# Reading the interface between a minibinder and a DOMON-like domain

The starting design is a 66-residue minibinder that sets two helices against its target, a DOMON-like domain-containing protein from Alphaproteobacteria. All structures and binding outcomes here are computed, not measured.

Target sequence: MSSILAERALQCHPATPCAAIVALGARIARTADFGWEISFIAAGDPSLVSLPPAAPPVHSDGLWKTTCFELFFARPGDAYAELNLSPSGAFAAYHFDHYRTGMTRIDLPAPEIAMSAGTERLVMTARLCEDCLPWDGTGRIGISAVIEERGGRLSYWALAHPPGKPDFHHRDCFALALPPLGSA

Starting binder: LTYAEGEREYKALLRLIYAHQGLSKELRKKGQADEELLDEIHKAIQRAFVAVAFAIEDAKRREAAQ

Folding the sequences together gives this model.
Amino acid sequence: MSSILAERALQCHPATPCAAIVALGARIARTADFGWEISFIAAGDPSLVSLPPAAPPVHSDGLWKTTCFELFFARPGDAYAELNLSPSGAFAAYHFDHYRTGMTRIDLPAPEIAMSAGTERLVMTARLCEDCLPWDGTGRIGISAVIEERGGRLSYWALAHPPGKPDFHHRDCFALALPPLGSA
Amino acid sequence: LTYAEGEREYKALLRLIYAHQGLSKELRKKGQADEELLDEIHKAIQRAFVAVAFAIEDAKRREAAQ
């Protein structure tokens, strides 16, 4: 039995409207074995969404160029981490010293990614072991998604958007606070 | 919420979001749209969609475990 820590709707950036998906949500849960389950549900017409083909579950750059689900984790000072989860099964994890700079790869075991596409919903779950989420247990969290429609149009979904263009690295997007680790 | 109940609520919310979109379009054509209110309603419908979608997945897990 998992313990739900948060469940949130993501907002489509108004400059990048999406016809295929009408609502997109995310859930963060602790599993009974003290791991993590991160779930995304995109409601609408999955046949209009471009999904990357299956790939080895290894660290890969550039996953955000197509449909991709993402979390960001604030760290002390200006630092943060980014976790990218692809429907293909590939992932990426990065540390940044400052806004979009000082990037280094985080070496973590591959999340276990499962994807199902029904007629009305895409569901993706990622499972991570206890110490594998790149969250320091206190920092604020951003949750976002890139949705590519058939035809190549991209839409950008996040908990919150700064003024101007979509920018998931902006701290305004880090809108989720969870209870400190050990309180669930 | 059972799987069947969840699917019924989901379909009702689909009808509601399309109705809201259509009404919003008509109000904008007439210069009568309160954009802040329309946005609040849209976001409320989206939150309900997300809640029901996850409830359906939870129901699937419960029923598969039995």

Helix 2 lies across the target's strands, with binder F49, V50, A53 and F54 covering a patch that includes target A9, A23, G25 and I41. Farther along, binder D58 and R61 form salt bridges with target R27 and E37. On helix 1, binder E7, Y10 and K11 meet the region around target E120 and R121.

Each candidate carries substitutions in the binder and is compared with the parent sequence, meaning the best design so far.

## Both helices and the target's strands

What do Y10D and V50H do together?

Result: Predicted binding is much weaker. Binder D10 forms a salt bridge with target R121 but gives up the tyrosine's packing and its hydrogen bond to the target E120 backbone. Binder H50 puts a larger, polar ring against the strands, bonding to the backbone of target L24. Either change could be responsible.

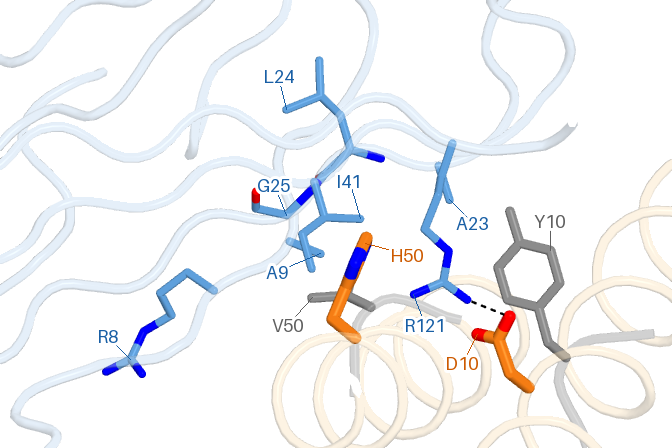
V50H and Y10D near target A9, L24 and R121, with old side chains gray, new ones orange and target residues blue. The close-ups each come from a single predicted structure, whose polar contacts are dashed; only those that persist from model to model count as bonds in the text.

How does Y18W fare with Q46A?

Result: The candidate ranks about level with the parent sequence. Binder position 18 loses a glancing contact with target V22, and position 46 loses its hydrogen bond to that residue's backbone. Neither interaction appears essential.

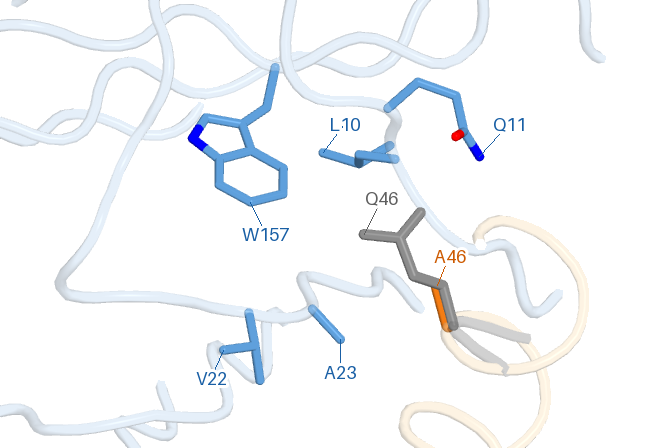
Q46A beside target Q11, V22 and A23.

What about L14I with D58L?

Result: Predicted binding is essentially unchanged. Binder I14, like the leucine, only grazes the target, while L58 gives up the salt bridge to target R27. New contacts elsewhere, including a hydrogen bond from binder H42 to target Q11, may compensate.

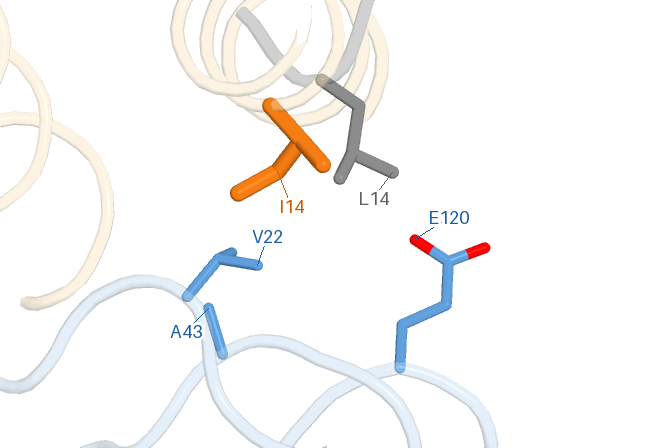
L14I near target V22, A43 and E120.

What happens when Q46W accompanies F54Q?

Result: This pair scores far below the parent sequence. Binder Q46 originally bonds to the target V22 backbone, and F54 spreads across the strands around target G25, S39 and I41. The candidate cannot be placed reliably on the target, so its new contacts are unknown.

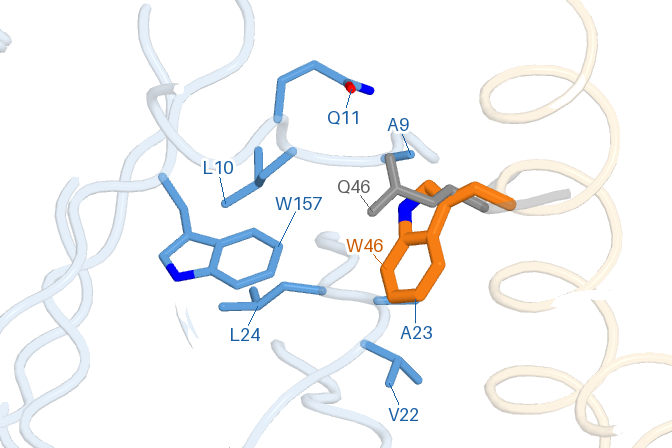
Q46W, laid onto the earlier design's pose, near target Q11, V22 and A23.

What does Y10T do alone?

Result: The ranking hardly moves. Binder T10 only brushes target R121, losing the ring's packing and the hydrogen bond to target E120, while binder L14 settles against that glutamate. The tyrosine seems replaceable despite its extensive contacts.

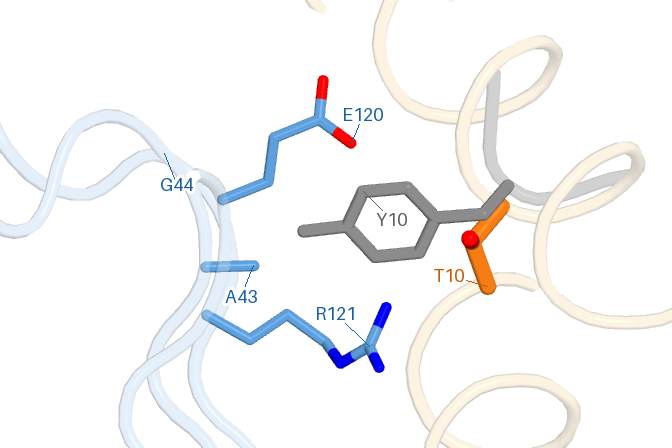
Y10T beside target A43, E120 and R121.

## The middle and charged end of helix 2

Does the charge reversal R61E matter?

Result: It is predicted to leave binding much as it is. Binder R61 pairs with target E37 but also sits near the positive target R127, whereas E61 makes no lasting contact. Losing an attraction and a repulsion together may roughly cancel out.

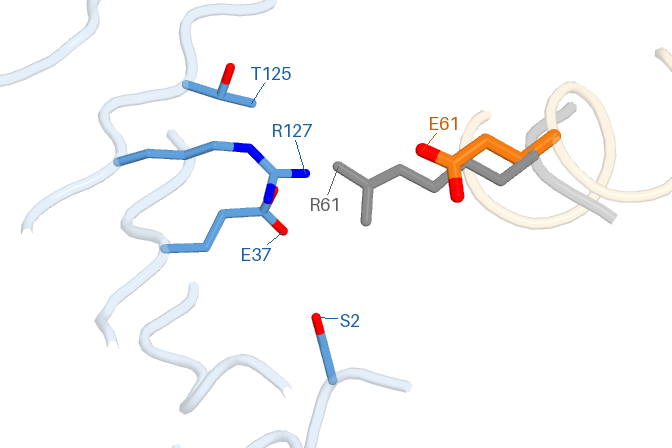
R61E near target E37 and R127.

How do V50N and E57I fare?

Result: The candidate scores alongside the parent sequence. Binder N50 keeps contact with target A9 but leaves G25, and binder position 57 shifts from target V123 to I41. A fairly compact, uncharged polar residue seems acceptable at 50, at least in this pairing.

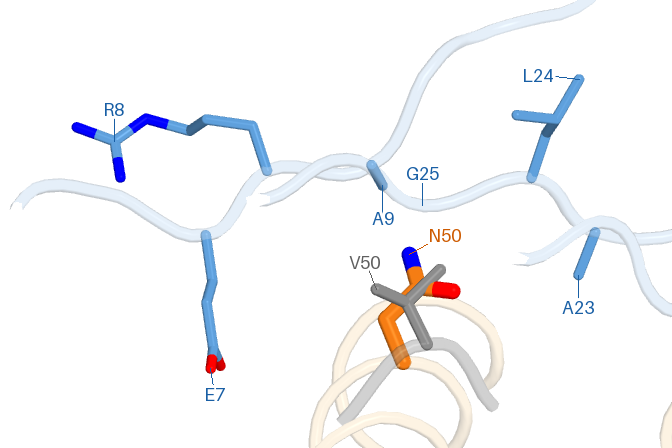
V50N among target E7, A9 and G25.

What about R61T?

Result: Predicted binding holds steady. Binder T61 has no persistent target partner, so both the bridge to target E37 and the repulsion from R127 disappear. As with glutamate, this suggests the arginine offers little net benefit.

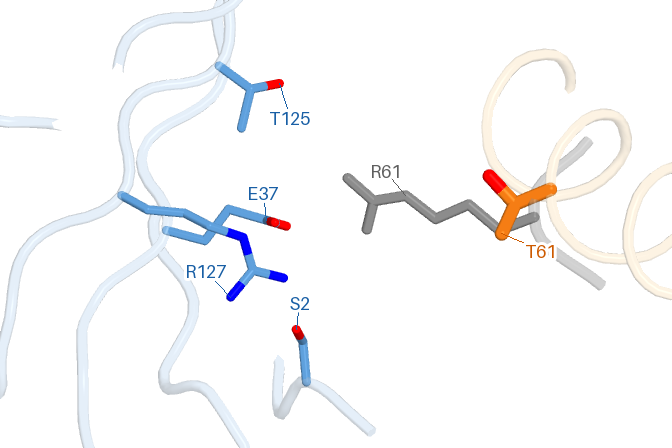
R61T near target E37 and R127.

What follows from Q46N with F54A?

Result: The pair is predicted to impair binding severely. Binder N46 loses the hydrogen bond to target V22, and A54 retains only target R27 from the phenylalanine's broad footprint. Uncovering that surface is a plausible cause, though neither substitution is tested alone.

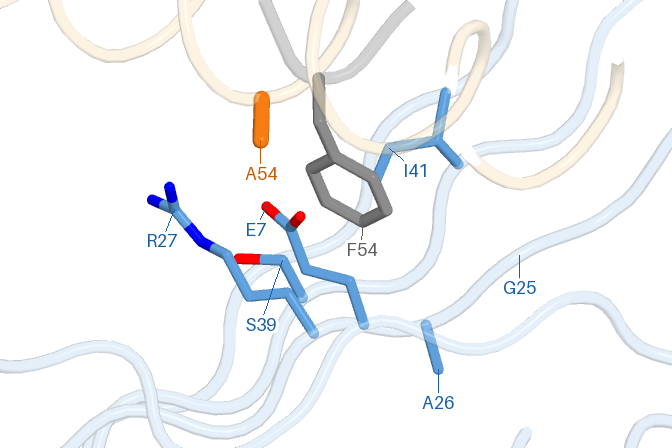
F54A over target G25, R27, S39 and I41.

## Around target R27, I41 and R121

How does Y10W combine with D58R?

Result: The candidate ranks worse. Binder W10 keeps the tyrosine's packing partners but lacks its backbone hydrogen bond. Binder R58 replaces a salt bridge with a positive charge beside target R27. Repulsion there is a reasonable suspect, although the tryptophan may contribute.

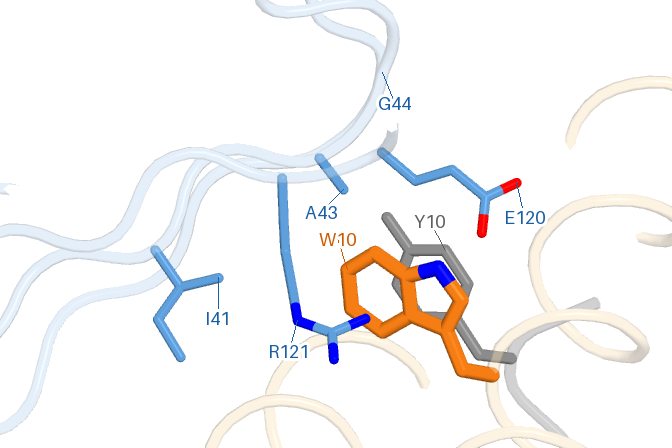
Y10W beside target A43, E120 and R121.

What do the conservative substitutions Y18F and E57D do?

Result: They are expected neither to help nor to hurt. Binder F18 loses the tyrosine's faint contact with target V22, and the shorter D57 rests on target I41 instead of V123. The bridge from binder K11 to target E120 also goes, without apparent cost.

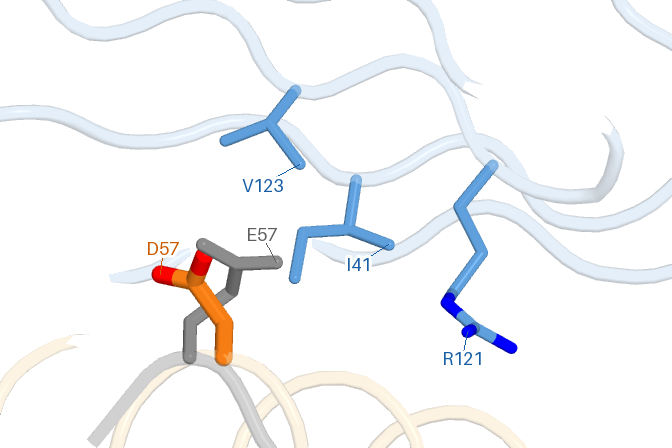
E57D near target I41, R121 and V123.

What happens with D58Q alone?

Result: Predicted binding stays about the same. Binder Q58 merely skims target R27, where the aspartate forms a salt bridge. Together with the leucine candidate, this suggests that position 58 can do without its negative charge.

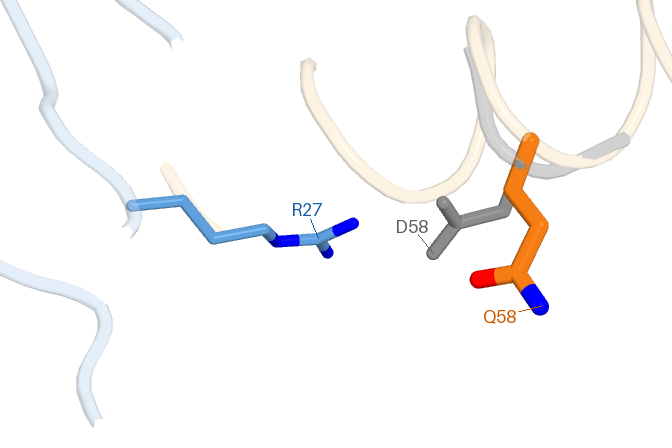
D58Q beside target R27.

How does A53W fare?

Result: It scores far below the parent sequence. Binder A53 sits against target I41, and tryptophan extends to target R121 and V123 as well. Meanwhile, binder F49 loses target V22 and binder F54 loses target S39. The bulky ring probably disturbs how the helix seats, even as it touches more surface itself.

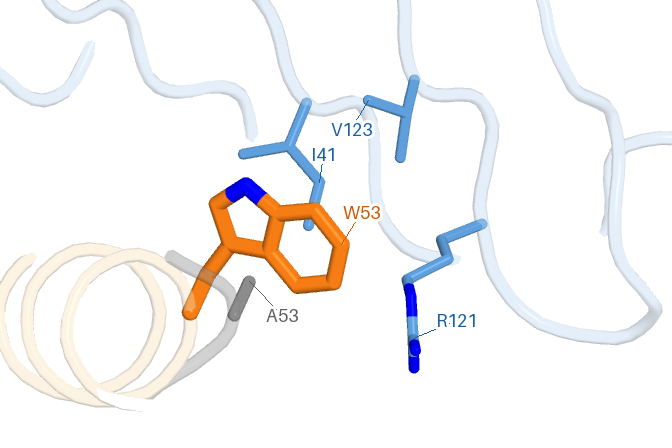
A53W against target I41, R121 and V123.

What does F54S do by itself?

Result: The candidate ranks roughly even with the parent sequence. Most of the ring's packing disappears, but binder S54 forms hydrogen bonds with target E7 and R27. These may make up for the loss in a way that alanine, lacking a hydroxyl, cannot. The earlier candidates at 54 also change position 46, so the comparison is imperfect.

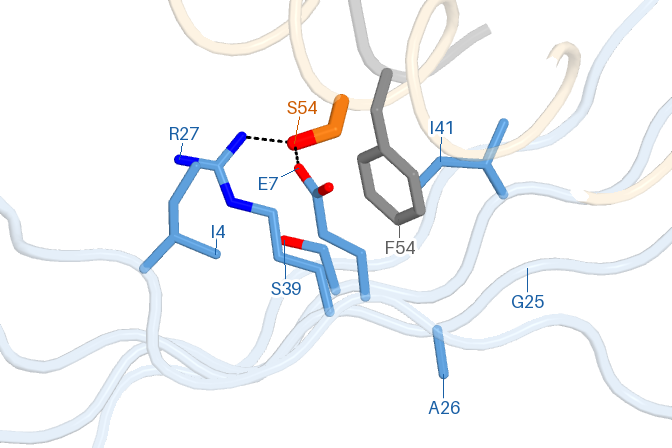
F54S among target E7, R27, S39 and I41.

What about E57V?

Result: There is no clear change in predicted binding. Binder V57 trades the glutamate's packing against target V123 for a light touch on I41. With isoleucine and aspartate also tolerated in pairs, this position looks permissive.

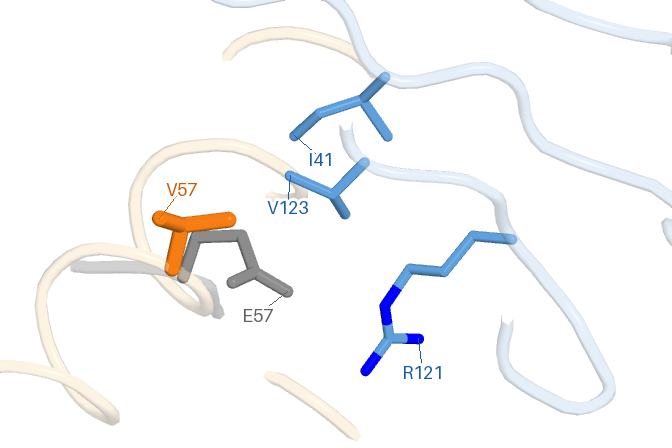
E57V near target I41, R121 and V123.

## The surface from target V22 to R121

What do Q21M and Q46M do together?

Result: Predicted binding is stronger, and this candidate becomes the parent sequence. Binder Q21 has no stable partner on the target, but M21 lies against target V22. Binder M46 exchanges a backbone hydrogen bond for packing against target A23. Flexible, nonpolar methionines plausibly suit this hydrophobic patch, though their contributions cannot be separated.

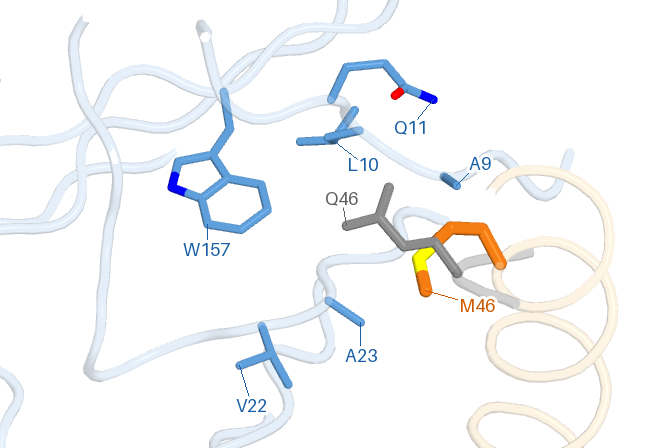
Q46M beside target A9, V22 and A23.

With both methionines in place, what does I56T do?

Result: It scores above the parent sequence and is carried forward. Binder position 56 only grazes target R121, before and after. Elsewhere, binder E57 gains contact with target I41, while other contacts go, including binder Y10 against target A43. These shifts do not clearly explain the gain.

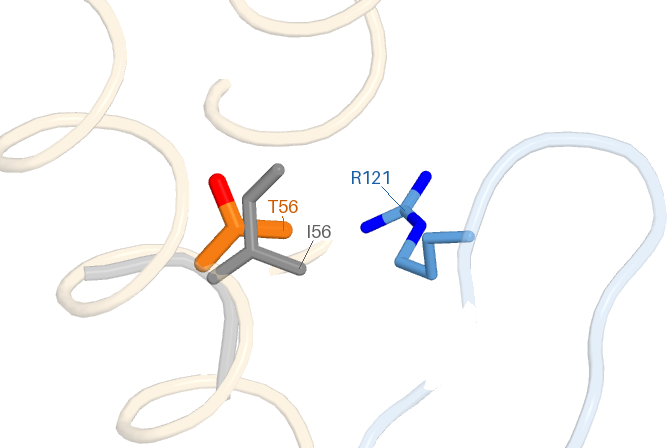
I56T near target R121.

How do Y10N and V50E fare on this parent sequence?

Result: The candidate ranks far worse and is set aside. Binder N10 hydrogen-bonds to target R121 instead of the E120 backbone. Binder V50 nestles against target E7, R8 and A9, whereas E50 touches target I41 and brings a negative charge near target E7. That repulsion may be the larger problem, since Y10T is tolerated earlier, but the pair does not isolate it.

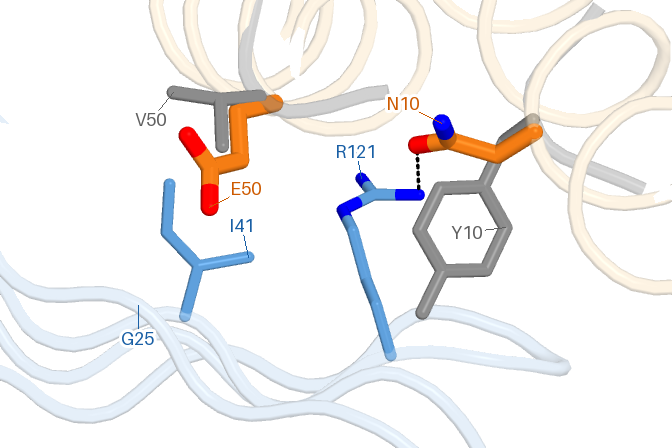
V50E and Y10N near target G25, I41 and R121, with the old binder laid onto the new pose.

## The whole interface

The best design carries Q21M, Q46M and I56T. It ranks far better than the starting design, and its interface is predicted with confidence.

Final binder: LTYAEGEREYKALLRLIYAHMGLSKELRKKGQADEELLDEIHKAIMRAFVAVAFATEDAKRREAAQ

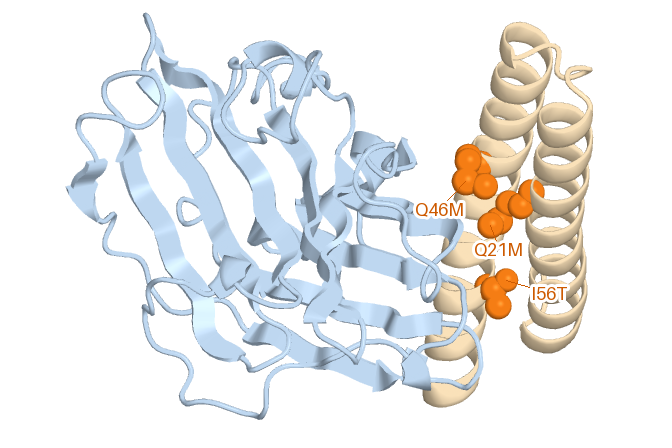
The final complex, with the target pale blue, the binder pale orange and side chains that differ from the start shown as orange spheres.

The predictions favor nonpolar cover over target V22 and A23. Binder M21 and M46, tested as a pair, supply it alongside I17, Y18 and F49. Threonine is also preferred to isoleucine at binder position 56, for unclear reasons.

Across the strands, binder positions 49, 50, 53 and 54 form the core of the modelled interface, although F49 is never varied. The predictions favor a compact, uncharged side chain at 50, small alanine over tryptophan at 53, and either phenylalanine's broad packing or serine's hydrogen bonds at 54. Binder positions 57, 58 and 61 accept varied side chains, and position 10 accepts tyrosine or threonine.

The clearest thing to avoid is tryptophan's bulk at binder position 53. On evidence from paired substitutions only, the predictions also disfavor histidine or glutamate at 50, alanine or glutamine at 54, and a positive charge at 58 facing target R27.